The target is the C-terminal part of a transcriptional regulatory protein from Bacillota.

Target sequence: MTFKEYDLLLFFVHNKEQALSRKIILDGVWGYDYYGDLRTVDTHVKRLRQKLSKMGEQIKTVRGLGYRFEVKK

Starting minibinder sequence: MSEEELLRKYGDSAKETIAKILFVVGSEEADEAVRDFERLFRRLKRADSLGSRASIMREVLETMDKYPELAEHLAEQREEAEEALRELEEAAQ

Predicted structure:
Amino acid sequence: MTFKEYDLLLFFVHNKEQALSRKIILDGVWGYDYYGDLRTVDTHVKRLRQKLSKMGEQIKTVRGLGYRFEVKK
Amino acid sequence: MSEEELLRKYGDSAKETIAKILFVVGSEEADEAVRDFERLFRRLKRADSLGSRASIMREVLETMDKYPELAEHLAEQREEAEEALRELEEAAQ
């Protein structure tokens, strides 16, 4: 798991149940002064989901927006 | 195997274990536990020896004991942490 993947995991943990846009995730994990492609978020979420195995299913895709970390009761 | 290779090998395993713990305790909305394990994770990222990494993993196990209500949710991660600690201690000999 890379340093950025850990930062992404922590961002989700601190923003549970929130539908987060790719832009919000990019700014929060890479910084407001990062001008990279929004697809960078998708790539890292894919890698994070894979490394979390079954737990990665709690990171839900919100079509047309981004992602949401859903906690189970 | 060089010490650098050993540090990379066992450092990655330990980091991954704590990351999974963070996801589990975050899922259980245990905010105090999130803070405790996040602090340990950041320390592990900066650790530069097998001994310091082993010490941090021992603290991970002790920190789990602070939250017995989470023991069932963390059972798999506890086993992983115990194995990571054994590997670090063996590599440090």

Nothing here has been measured: every structure and outcome is a computational prediction.

## Trial 1: L22F

The replacement L22F is predicted to destabilize the complex severely. In the starting design, which is the template until something beats it, L22 on the binder's first helix rests against target L10. With phenylalanine there is no reliable pose, perhaps because the ring is too bulky for this spot.

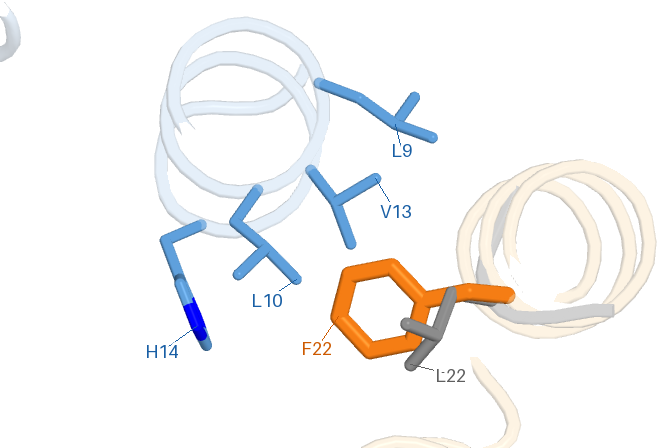
Binder L22F, with the old side chain in gray, the new one in orange and target L9, L10, V13 and H14 in blue. Throughout, dashed lines are the polar contacts of just the one model drawn; the discussion ignores those that don't recur across predictions.

## Trial 2: K15L, E29R, F41D

Together, K15L, E29R and F41D badly underperform in silico. In the template, binder K15 and F41 both touch target Y6, while the binder's loop residue E29 lies against target K16. The variant cannot be placed with confidence, and no single replacement can be blamed.

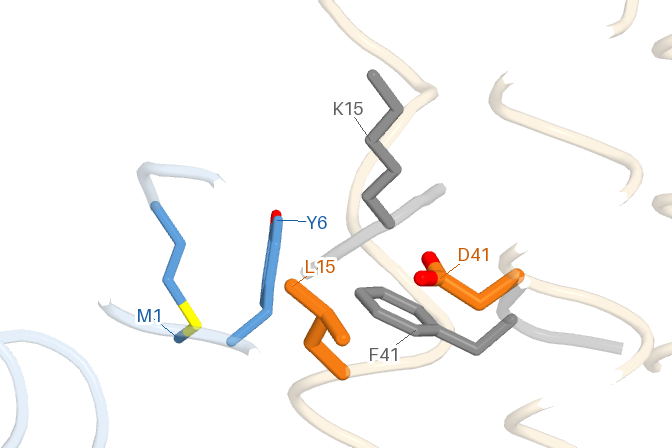
K15L and F41D laid onto the template's pose, near target M1 and Y6.

## Trial 3: K20R

With K20R, the binder is predicted to bind more weakly. Arginine keeps lysine's contact with target M55 and adds a hydrogen bond to the backbone of target K51, but binder E29 loses touch with target K16. An extra hydrogen bond does not guarantee a better interface.

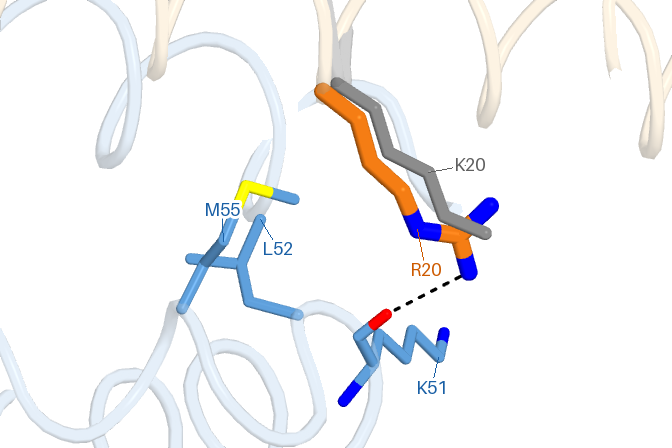
K20R beside target K51, L52 and M55.

## Trial 4: F23Y, V24K, E29R

The set F23Y, V24K and E29R is predicted to be highly damaging, leaving no trustworthy pose. Binder F23 normally sits among target L9, L52, M55, Q58, I59 and F69, a mostly oily pocket where a hydroxyl could be costly to bury. The new positive charges, near target M55 and K16, may also contribute.

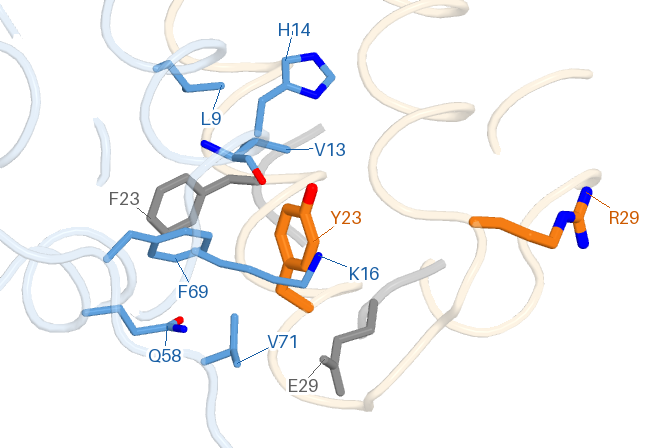
F23Y and E29R superimposed on the template's pose, with target residues including L9, K16, Q58 and F69.

## Trial 5: L22R, D31G, V34T

Combining L22R, D31G and V34T gives a design far inferior by the score. In the template, binder L22 and V34 make nonpolar contacts with target L10 and V13, and binder D31 forms a salt bridge with target K16. Making two of these side chains polar and deleting the third plausibly explains why no convincing complex emerges.

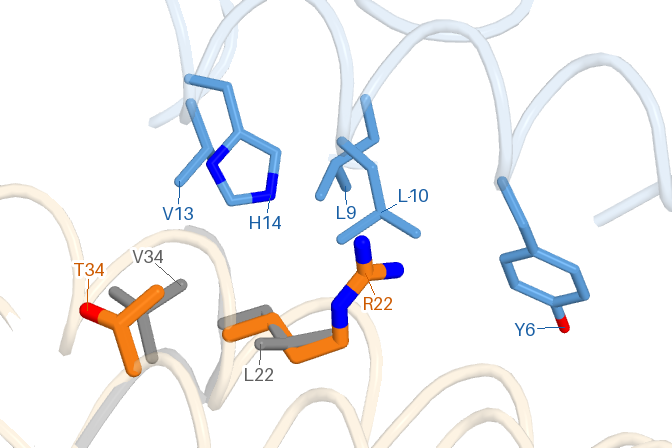
L22R and V34T overlaid on the template's pose, near target Y6, L9, L10, V13 and H14.

## Trial 6: G26R, E29V, R42N

G26R, E29V and R42N are predicted to destabilize the complex greatly, and its geometry becomes uncertain. Binder G26 grazes target V13, K16, F69 and V71, so an arginine may not fit. However, E29V also removes a negative charge beside target K16, and binder R42, despite lacking a steady target contact, could matter indirectly.

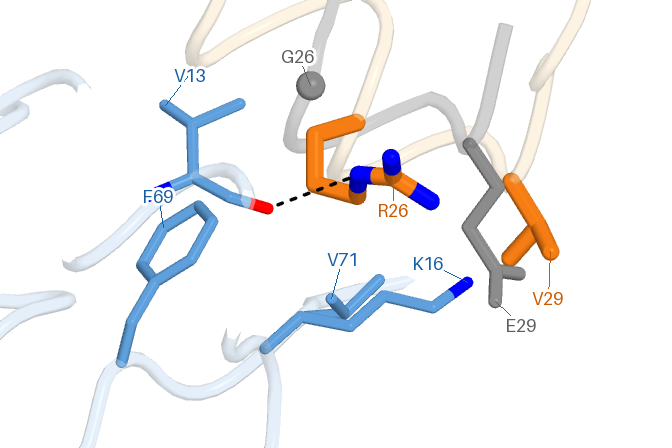
G26R and E29V with target V13, K16, F69 and V71.

## Trial 7: F41V

F41V, on the binder's second helix, underperforms in silico. Valine still reaches target Y6, and binder K45 even gains a salt bridge with target D7. The smaller side chain probably covers the tyrosine less well than an aromatic ring does.

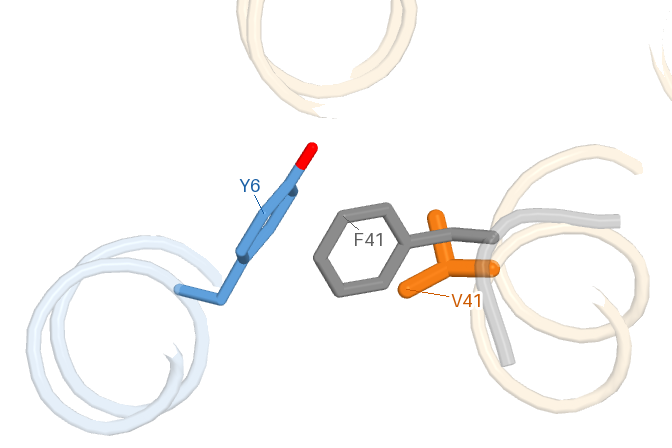
F41V next to target Y6.

## Trial 8: K15M

K15M is predicted to stabilize the complex, and this variant becomes the template. Both side chains lean on target Y6 from the first helix. Methionine offers similar reach without a charge, which likely suits the aromatic ring better here.

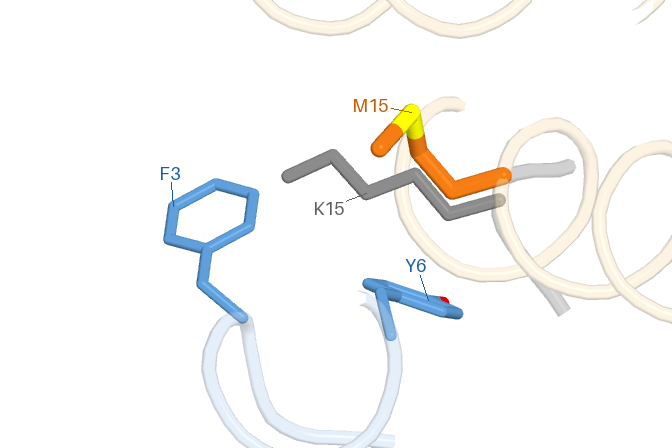
K15M with target F3 and Y6.

## Trial 9: E16R, V24A, E38Q

The variant carrying E16R, V24A and E38Q is far inferior to the new template by the score. Beforehand, binder E16 hydrogen-bonds through its backbone to target Y6, binder V24 brushes target M55, and binder E38 touches target L10 while hydrogen-bonding to target H14. Without a dependable pose for the variant, it is unclear which change matters most.

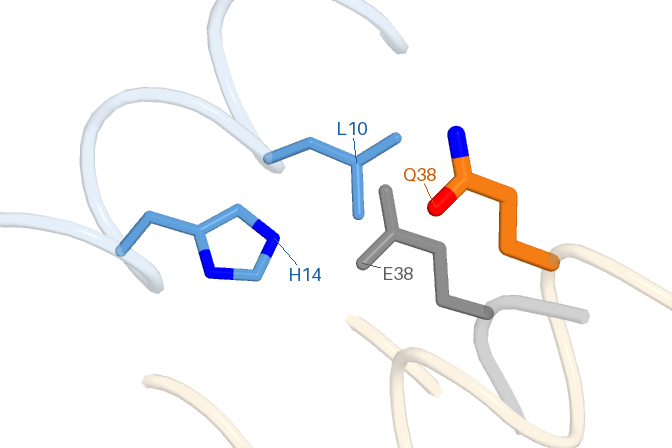
E38Q placed on the template's pose, beside target L10 and H14.

## Trial 10: K20S

K20S is predicted to be very damaging. Lysine lies along target M55, whereas serine scarcely reaches it. This suggests that the hydrocarbon stretch of lysine serves as a packing surface, a role easily overlooked in a charged residue.

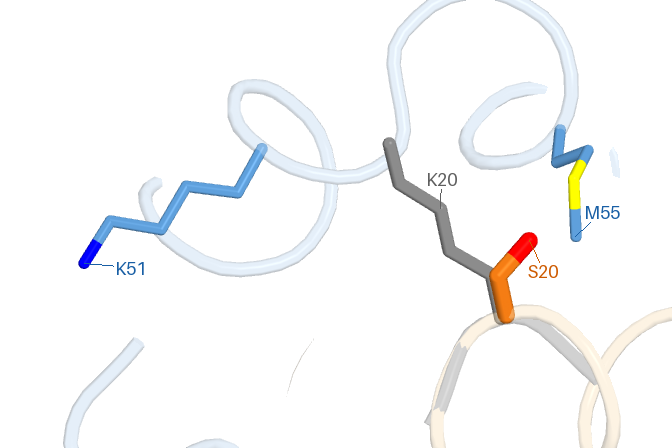
K20S near target K51 and M55.

## Trial 11: M15L

M15L is predicted to be tolerated, with essentially no change, so the template keeps methionine. Leucine preserves the contact with target Y6, and either nonpolar side chain seems to serve. In hindsight, leucine here is an unlikely culprit in trial 2.

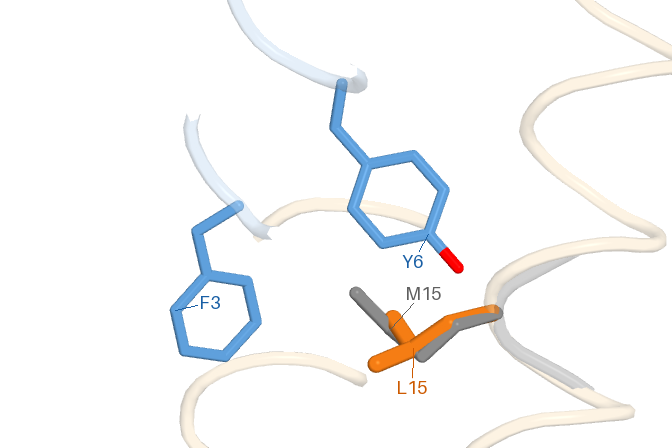
M15L alongside target F3 and Y6.

## Trial 12: K45R

The K45R variant is predicted to bind more tightly and takes over as the template. Arginine retains lysine's packing against target F3 and adds a salt bridge to target D7. Its longer reach and broad charged tip may help it engage both at once.

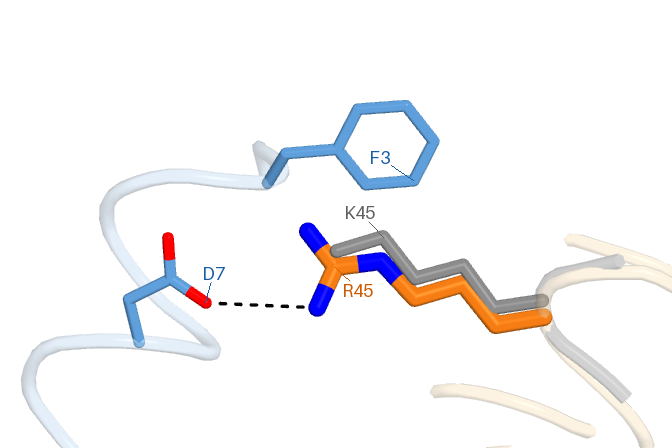
K45R with target F3 and D7.

## Trial 13: K20S

Repeated on the updated template, K20S again underperforms by a wide margin in silico. Contact with target M55 dwindles as before, and the salt bridge from binder R45 apparently cannot compensate.

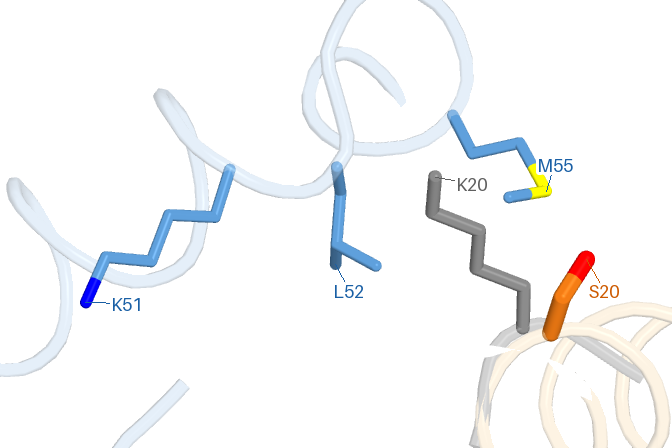
K20S with target K51, L52 and M55.

## Trial 14: L22D

L22D is predicted to destabilize the complex sharply. Aspartate gives up leucine's contact with target L10 and instead touches and hydrogen-bonds to target Y6. Binder M15 shifts from that tyrosine to target F3, the backbone hydrogen bond from binder E16 disappears, and binder F41 loses a contact with target L10. A charge on this nonpolar patch seems to unsettle its surroundings.

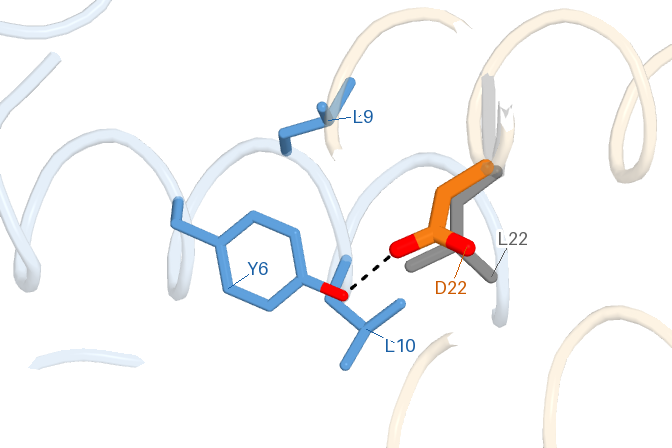
L22D among target Y6, L9 and L10.

## Trial 15: E16D, E28L, E38M

With E16D, E28L and E38M, the design is inferior by the score. Binder D16 adds hydrogen bonds to target Y6 and the backbone of target M1. Binder M38 touches target L10 and H14 but forfeits the hydrogen bond to the histidine, and E28L ends a faint contact with target K73.

Elsewhere, binder S27 trades its hydrogen bond to target Q58 for contact with target F69, while binder E29 and V34 separate from target V71 and V13, respectively. The losses appear to outweigh the gains.

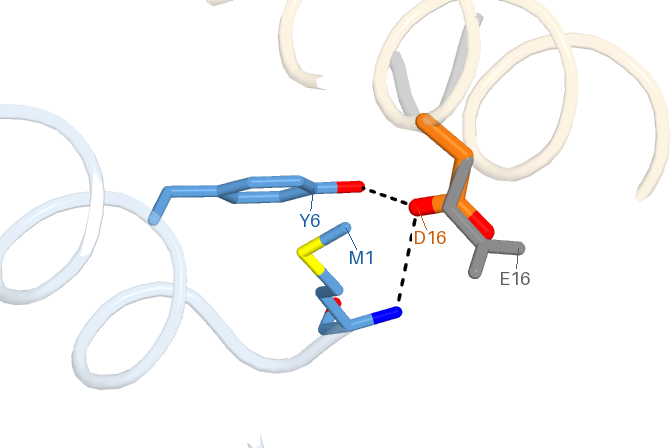
E16D beside target M1 and Y6.

## Trial 16: L22I, L44F, R45Y

L22I, L44F and R45Y are predicted to be advantageous together, and all three enter the template. Binder I22 meets target Y6 and L9 instead of L10. Binder Y45 stays against target F3 without the salt bridge to target D7, and position 44 has no steady target contact before or after.

Binder V24 now settles onto target M55, and binder F41 exchanges target L10 for F3, although binder M15 and E16 lose their links to target Y6. Better overall nonpolar packing may explain the gain, but no replacement can be credited alone.

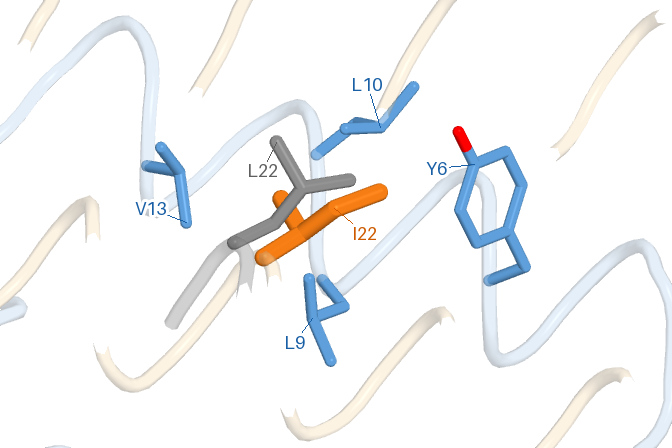
L22I with target Y6, L9, L10 and V13.

## Trial 17: E29Q

E29Q performs about level with the template in silico and is not adopted. Glutamine keeps the contacts with target K16 and V71, and both it and the backbone of binder S27 gain hydrogen bonds to the backbone of target K72. These bring no evident benefit, though the result suggests that position 29 can do without a negative charge.

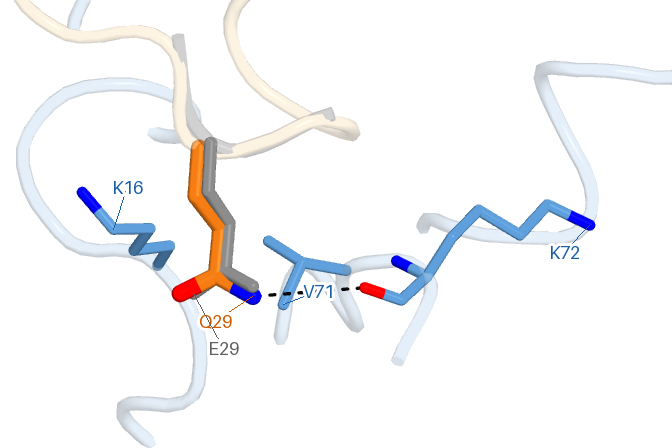
E29Q near target K16, V71 and K72.

## The final design and what the target wants

The best design comes from trial 16. It carries K15M, L22I, L44F and K45Y relative to the start, which it far outperforms in silico, and its interface is confidently predicted.

Final sequence: MSEEELLRKYGDSAMETIAKIIFVVGSEEADEAVRDFERLFRRFYRADSLGSRASIMREVLETMDKYPELAEHLAEQREEAEEALRELEEAAQ

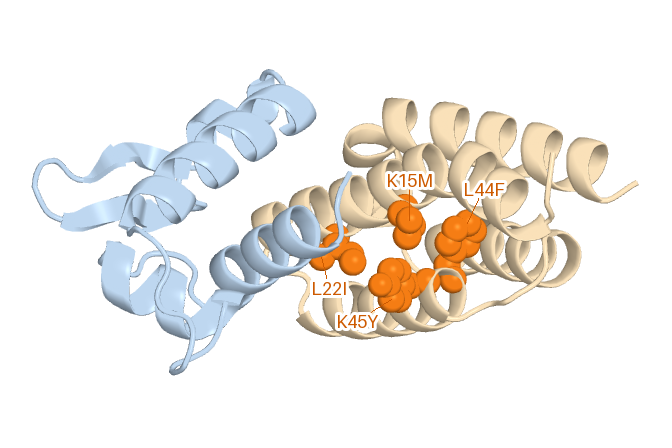
The final complex, with the target in pale blue, the binder in pale orange and side chains that differ from the start as orange spheres.

The predictions favor a nonpolar center on the binder's first helix. Binder F23 fills the pocket around target L9, L52, M55, I59 and F69, although it is never varied alone. Position 22 suits a medium aliphatic side chain, leucine or isoleucine. Lysine is the best residue tried at position 20, probably for how it lies along target M55. At position 15, methionine improves on lysine and leucine does about as well, though that contact is absent from the final model.

On the second helix, the favored design presents aromatic rings at positions 41 and 45 to the patch formed by target F3 and Y6; arginine at 45 also beats lysine. It retains polar links from binder S27, D31 and E38 to target Q58, K16 and H14, respectively, none of them tested in isolation.

The predictions argue against a bulky ring or a charge at binder position 22, against shortening positions 20 or 41, and against combinations that put polar groups into nonpolar contacts. Extra hydrogen bonds repeatedly fail to improve the design, so preserving the packing comes first.